# Side-chain swaps in a minibinder for a hydrogenase maturation protease

The target was a bacterial hydrogenase maturation protease.

Target sequence: MYHAPMTDYAPIRVLGVGNVLTSDDGLGPTVIKHLEAKYTFPEAVEIIEVGTPGLDFTPYLADAALVIVLDAVRAKDAPGSVRIWRDEELLKAPPVARTSPHEPGLREALMATELTDSSPGNIVLIGVVPETLEAGTGLSSTVNAAVSEVEALVLNELENLGEAAIPRSEPQEPDLWWL

Starting binder sequence: MDEIEENLFRLLVQLSEVSNELDDELQELRDANEDDEDGDGTDELYEASIEFQEVIKAVARRLHELNRRRAQ

Co-folded model of the target and the binder:
């Protein structure tokens, strides 16, 4: 039992993963920017554009109450499809060894947190199947069409934990700096 | 929009493409040495290439921020 100061709660992290200079691999960061433009978030919620963390992905997972990972993922579904993996689903049937060409698999990072007894309380991967991973900026129209659905899924996860996002009275332009 | 700044951004995207190719080759090298012959340094080399990719994006972001400030 603990008596917490206001910063003693385990964080909730929403991670936008991917390289914005590689077309649909910019899905995660794009959703993050749209969320930041439309909402503010409770103090316990961290919205993070992670980029391509390489082998340093583990610290983003450690000791969180919930981690929501937003990423372009390889799957057999049609481009633009949105898929969700949760907790044990992610461990038993992960999407692919690498969710993008430039990162270690999420599974490897989760295993590292288990070895150090720092696993997140829950983890959710919200993945979108890319149409293209060519060099360039901006999402294909196919993947871009999925952005609002991914936003809604993130908002729903936060609401279910009592950490609902707070709509801005005047939404801002998303900081899509790569366009 | 400044033509020089547009050219700089285009070059950064091209560098990112080359960096993606480098990362792919380094990952194959890592995979070939998966059995870890005495810490051959392939992990560190791959991490360096990932850091390079992040630097490219950081420069591109700062260039964009400079352009946005000038447009205001």
């Amino acid at each position: 039992m603990y008596h917490a100061p206001m910063t003693d709660y385990a964080p909730i992290r929403v991670l936008g993963v991917g390289n914005v200079l590689t077309s649909d691999d910019g899905l995660g960061p794009t959703v993050i920017k749209h969320l930041e433009a439309k909402y503010t978030f409770p103090e316990a919620v961290e919205i993070i554009e992670v980029g391509t963390p390489g082998l340093d992905f583990t610290p983003y997972l450690a000791d969180a109450a919930l981690v929501i990972v937003l990423d372009a993922v390889r799957a057999k579904d049609a481009p633009g499809s949105v898929r969700i993996w949760r907790d044990e689903e992610l461990l038993k049937a992960p999407p692919v060894a690498r969710t993008s060409p430039h990162e270690p698999g999420l599974r490897e990072a989760l295993m590292a947190t288990e070895l150090t007894d720092s696993s997140p309380g829950n983890i959710v991967l919200i993945g979108v199947v890319p149409e293209t991973l060519e060099a360039g900026t901006g999402l294909s129209s196919t993947v871009n069409a999925a952005v609002s659905e991914v936003e809604a899924l993130v908002l729903n996860e936060l609401e279910n934990l009592g950490e609902a996002a707070i709509p801005r009275s005047e939404p801002q332009e998303p900081d899509l700096w790569w366009l | 929009m400044d033509e020089i700044e547009e050219n700089l951004f285009r070059l950064l995207v091209q560098l990112s493409e080359v960096s993606n190719e480098l990362d792919d080759e380094l990952q194959e090298l890592r995979d070939a040495n998966e059995d870890d012959e005495d810490g051959d340094g392939t992990d560190e080399l791959y991490e360096a290439s990932i850091e390079f990719q992040e630097v490219i994006k950081a420069v591109a972001r700062r260039l964009h921020e400079l352009n946005r400030r000038r447009a205001q």

All structures here were modeled, so every effect on binding is a prediction rather than a measurement.

## S16→A

The first candidate removed the hydroxyl from S16, in the binder's first helix. The starting design, which served as the reference, had no reliable placement on the target, so no partner could be assigned to this serine.

The swap was predicted to be deleterious. The alanine variant also lacked a settled pose, leaving no structural explanation, and serine stayed.

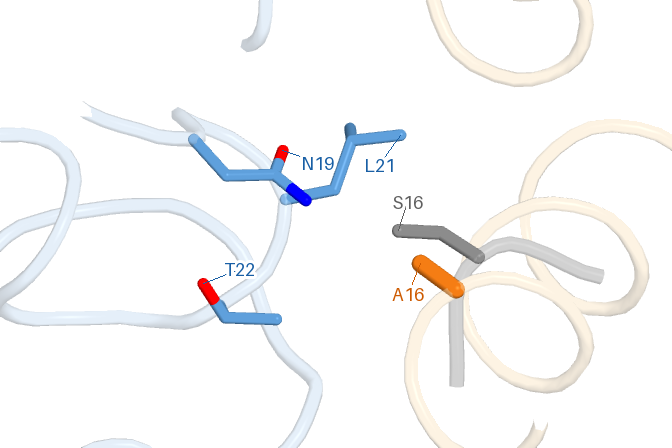
S16→A is shown near target N19, L21 and T22, with the old side chain in gray, the new one in orange and target residues in blue. In every panel, a dashed line is a polar contact in that particular model; a bond that most other predictions lack is treated as absent in the text.

## F9→I

Earlier in the same helix, aromatic F9 became a smaller, branched isoleucine. Its original contacts were likewise unknown.

The prediction was deleterious, and the starting design remained the reference. With neither version placed dependably, the loss could not be traced to any contact.

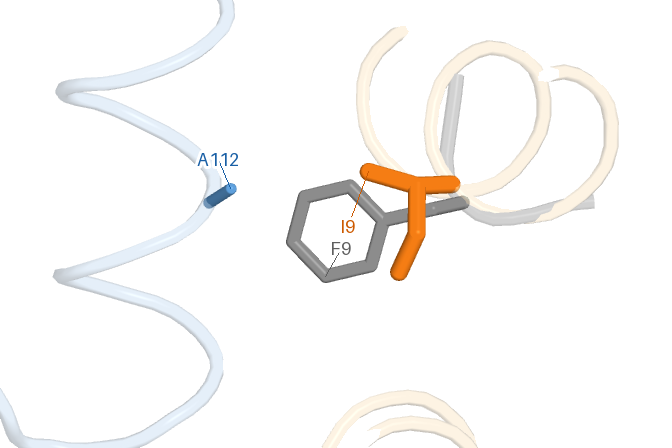
F9→I is shown near target A112, with the old binder laid onto the new pose.

## E47→A and A60→N

Two swaps in the second helix removed an acid at E47 and introduced an amide at A60. Neither original residue had an identifiable partner.

Together they were predicted to be deleterious and were dropped. The pose remained uncertain, and the effects of the two could not be separated.

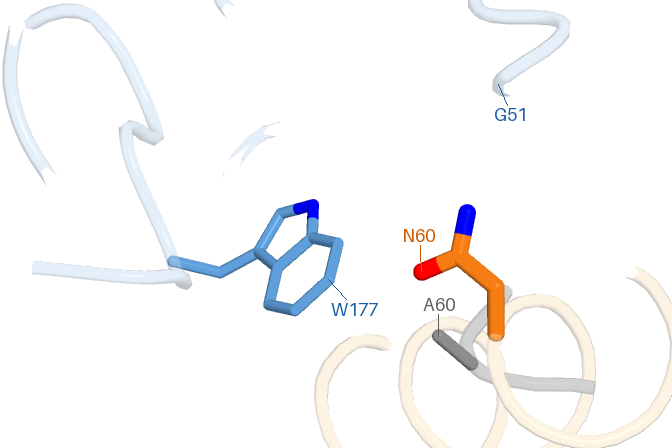
A60→N is shown near target G51 and W177, with the old binder laid onto the new pose.

## E28→D

This candidate shortened E28, in the first helix, by one methylene while preserving its charge. The glutamate had no established contacts.

The swap was predicted to be beneficial, and the candidate became the reference. A credible pose now emerged, in which D28 formed a salt bridge with target R98. The shorter side chain may have presented its carboxylate more favorably, although that bridge did not persist throughout the later models.

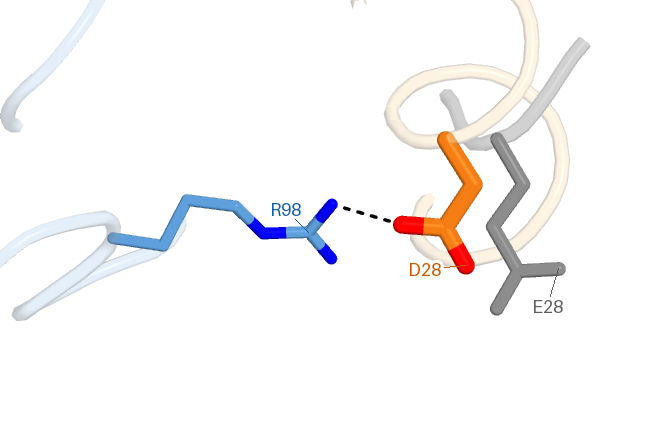
E28→D is shown with target R98.

## D24→N and D31→A

Two nearby acids of the first helix were neutralized. D24 had only grazed target R98, and D31 had no consistent partner.

This pair was predicted to be deleterious, and the binder lost its defined placement. Less negative charge near the target's arginine was a possible cause, but such sparse contacts offered little explanation. Both aspartates stayed.

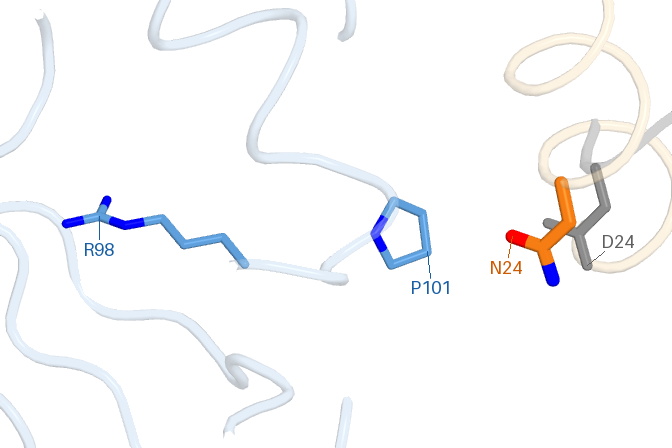
D24→N is shown near target R98 and P101.

## K57→D, A60→F and R61→M

Three swaps altered one patch of the second helix. K57 had rested against target N19 and L21, and A60 against target W177. R61 had also touched W177, while forming a salt bridge with target D175 and lying near the like charge of target K33.

The combination was predicted to be strongly deleterious and was discarded. No dependable pose survived. A carboxylate beside a leucine, a bulky ring in the space of a methyl group and the loss of an ion pair were all plausible liabilities, none tested alone.

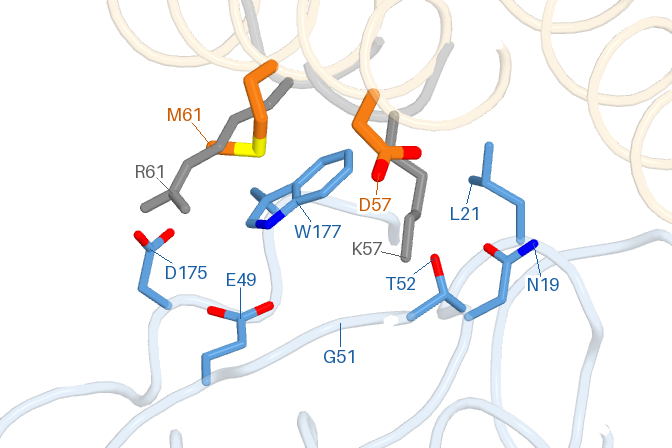
K57→D and R61→M are shown near target N19, L21, D175 and W177, with the variant laid onto the earlier design's pose.

## K57→L

Here K57, which lay against target N19 and L21, was replaced by leucine with no accompanying swap.

A beneficial effect was predicted, making this the new reference. L57 kept those partners and reached target T52, while binder F9 settled against target L21. Elsewhere, binder R30 and D43 left target L55, and R30 lost its salt bridge with target E108. Leucine probably suited the site because it supplied hydrocarbon surface without bringing a charge close to L21.

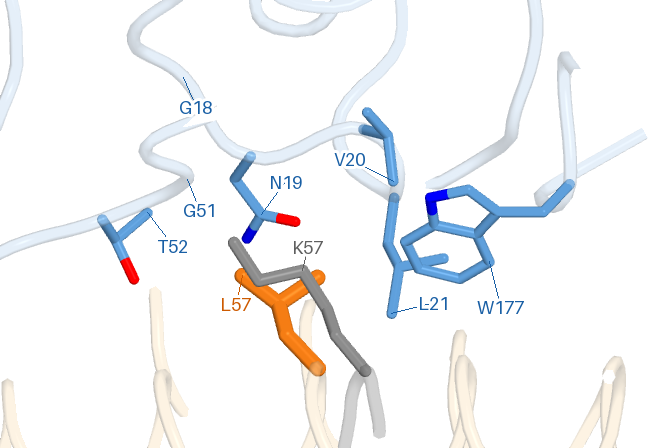
K57→L is shown among target residues including N19, L21, T52 and W177.

## S16→N, E47→Q and H64→K

These swaps spanned both helices. S16 had hydrogen-bonded to target N19 and touched L21, E47 had leaned on target L55, and H64 had lain against target W177 while hydrogen-bonding to its backbone.

The set was predicted to be beneficial, and all three were carried forward. N16 kept the serine's contacts and added hydrogen bonds to target T22 and the backbone of L21. Q47 packed against target G54 and L55 and bonded to the backbone of P53 and L55. K64 stayed against W177 without the backbone bond. Binder R30 regained target E108, while L57 lost target T52.

Amides can both donate and accept hydrogen bonds, which may have suited the exposed backbone of these target loops. No single swap could be given the credit, however.

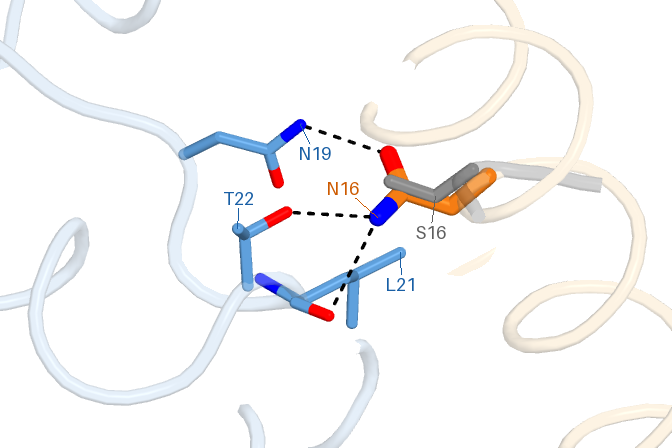
S16→N is shown with target N19, L21 and T22.

## I50→V and R61→K

Two conservative swaps trimmed the second helix's side chains. I50 had sat against target G54. R61 had touched target W177, lain near K33 and, in this reference, formed a salt bridge with target E49.

The candidate replaced the reference, as the pair was predicted to be beneficial. V50 still met G54, and K61 still met W177, though without the salt bridge. Binder Q53 gained a hydrogen bond to target T52. A smaller residue opposite the glycine may have let the helix approach more closely, but the lysine could also have contributed.

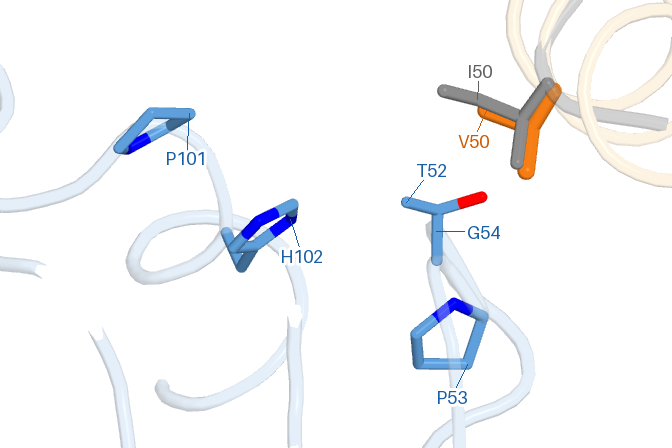
I50→V is shown near target T52, P53, G54, P101 and H102.

## F9→V, D31→N and L57→H

In the reference, F9 had packed against target L21 and T137, D31 had formed a salt bridge with target R98, and L57 had contacted target N19 and L21. All three were exchanged at once.

The predicted effect was strongly deleterious, and none was retained. The binder no longer had a reliable pose. Shrinking one hydrophobic residue and making another polar may have undone the packing around L21, with the loss of the acid perhaps adding to the cost.

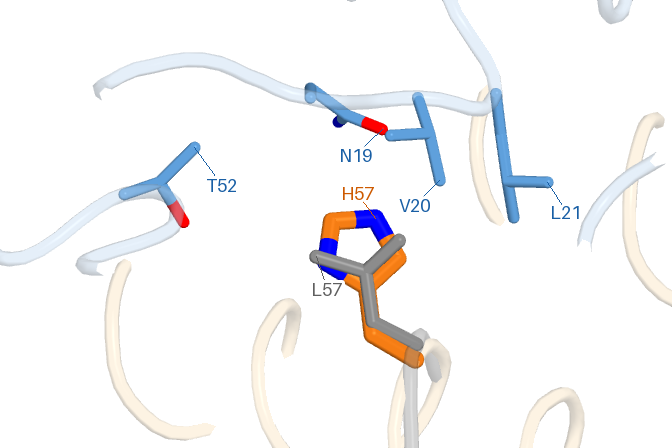
L57→H is shown near target N19, V20, L21 and T52, with the variant laid onto the earlier design's pose.

## E54→K and N67→A

This candidate reversed the charge of E54 and reduced N67 to alanine, both in the second helix. E54 had packed against target T52 and hydrogen-bonded to its side chain and backbone. N67 had no lasting contact.

These swaps were predicted to be beneficial and entered the reference. K54 lay against target P53, A67 remained without a partner, and binder K64 gained a hydrogen bond to the backbone of target L179. A positive charge may have been more welcome near acidic target D56, although no salt bridge appeared. Alanine's preference for helices could also have helped.

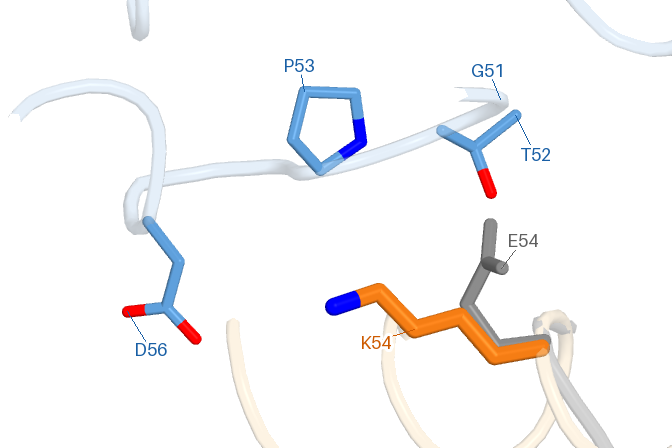
E54→K is shown with target G51, T52, P53 and D56.

## D36→T and V59→I

D36 lay in the loop joining the binder's helices, and V59 in the second helix. Neither had engaged the target consistently.

The pair was predicted to be neutral, so the reference stood. The replacements made no stable target contacts either, which probably explained the indifference.

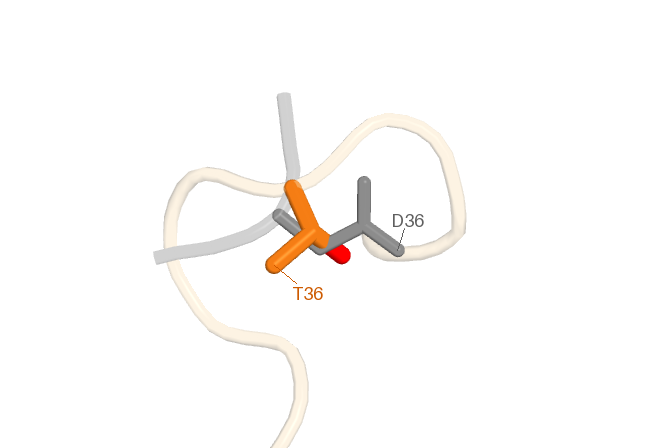
D36→T is shown, with no target residue close enough to be drawn.

## V13→I

V13, in the first helix, had rested on target A135. The swap added one carbon.

Its predicted effect was neutral, and valine stayed. I13 touched the same alanine and found no new partner, suggesting that the extra bulk was tolerated but unused.

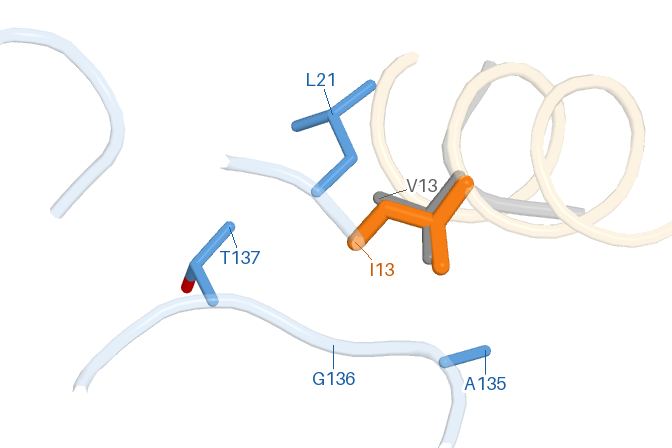
V13→I is shown near target L21, A135, G136 and T137.

## R68→V

Near the binder's C terminus, R68 had formed a salt bridge with target D175. This candidate substituted a short, uncharged valine.

The swap was predicted to be neutral and was not adopted. V68 had no regular contact with the target, so the bridge seemed dispensable. Ion pairs at an interface's edge often contribute little because water competes for both charges.

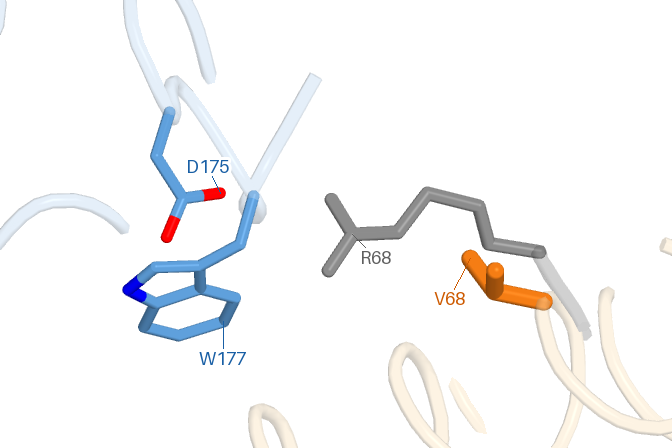
R68→V is shown near target D175 and W177.

## Q53→N

Q53, in the second helix, had hydrogen-bonded to target N19 and T52. Asparagine offered the same amide on a shorter arm.

Shortening it was predicted to be deleterious, and glutamine was kept. N53 preserved those bonds and touched target H102. Binder N16 also gained a bond to the backbone of target L21, and K61 a salt bridge with target E49. However, binder D43 and Y46 lost target L55, and Q47 lost its bond to the backbone of target P53. Satisfying the shorter amide may have shifted the helix away from that loop.

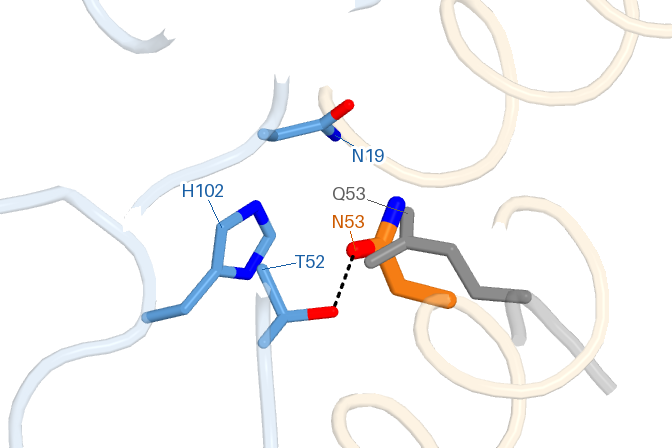
Q53→N is shown with target N19, T52 and H102.

## N20→V and T42→V

Two polar residues became valines. N20, in the first helix, had hydrogen-bonded to target T22, whereas T42, in the second, had no persistent partner.

A deleterious effect was predicted, leaving the reference unchanged. V20 only brushed target N19 and T22, and V42 made no steady contact. Binder K54 picked up target T52, but D43 and Y46 again lost target L55, and Q47 its bond to target P53. Valine's inability to hydrogen-bond to T22 was a likely factor, though position 42 may have shared responsibility.

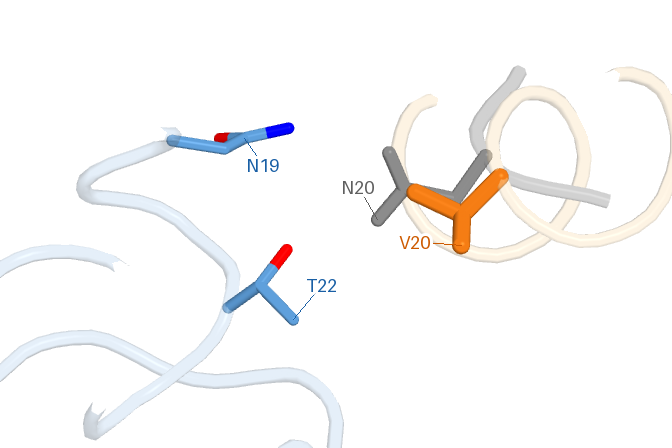
N20→V is shown with target N19 and T22.

## R10→D, D31→A and A32→E

These swaps made the first helix more negative overall. None of the original residues had a stable target contact in this reference, including D31, which had earlier paired with target R98.

The combination was predicted to be neutral and was not carried forward. The new residues also lacked partners, consistent with positions that mattered little to recognition in this pose.

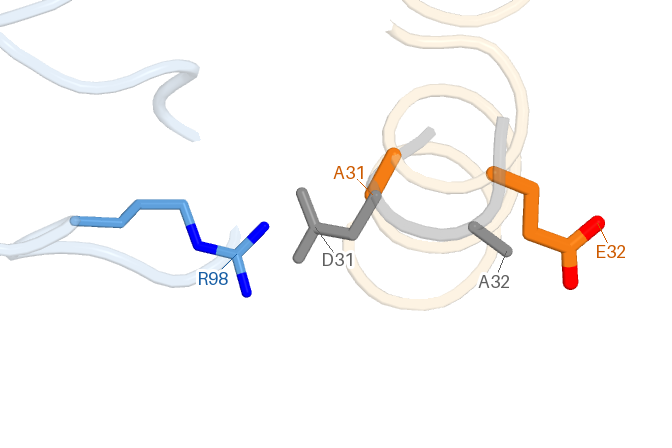
D31→A and A32→E are shown near target R98.

## The resulting design

The best design was the reference established by E54→K and N67→A, which also carried S16→N, E28→D, E47→Q, I50→V, K57→L, R61→K and H64→K. Its predicted binding was far better than that of the start, and its interface was modeled with confidence.

Final binder sequence: MDEIEENLFRLLVQLNEVSNELDDELQDLRDANEDDEDGDGTDELYQASVEFQKVILAVAKRLKELARRRAQ

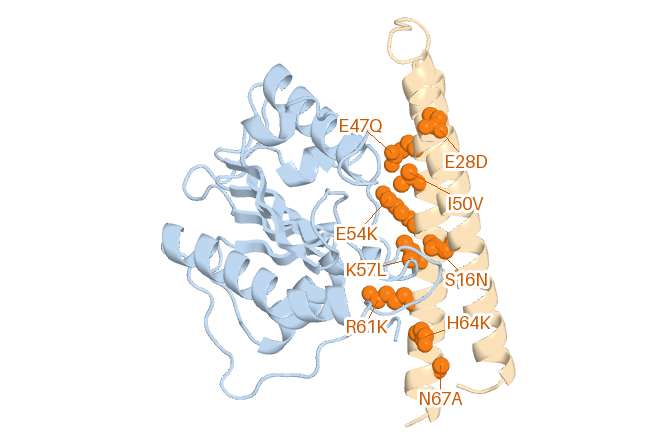
The whole final complex is shown, with the target in pale blue, the binder in pale orange and side chains that differ from the start as orange spheres.

## What the predictions favored at this target

The predictions favored hydrophobic packing around target L21, supplied by binder F9 and L57, with V13 nearby on target A135. Beside this patch, binder N16, N20 and Q53 provided amides for target N19, T22 and T52. Reach mattered at position 53, where glutamine was preferred to asparagine.

Along the target's P53–L55 loop, the favored design placed a small V50 against G54, K54 against P53, and D43 and Y46 against L55, with Q47 bonding to the backbone. Target W177 was met by compact A60 and the long side chains of K61 and K64. Binder R30 paired with target E108, and aspartate was preferred to glutamate at position 28, whereas the R68 salt bridge appeared optional.

The changes to avoid were those that loosened the hold on target L55 and, on evidence from combined swaps only, those that put an acid or histidine at binder position 57, enlarged A60 or removed the amide of N20. Reducing F9 was also disfavored both times it was tried.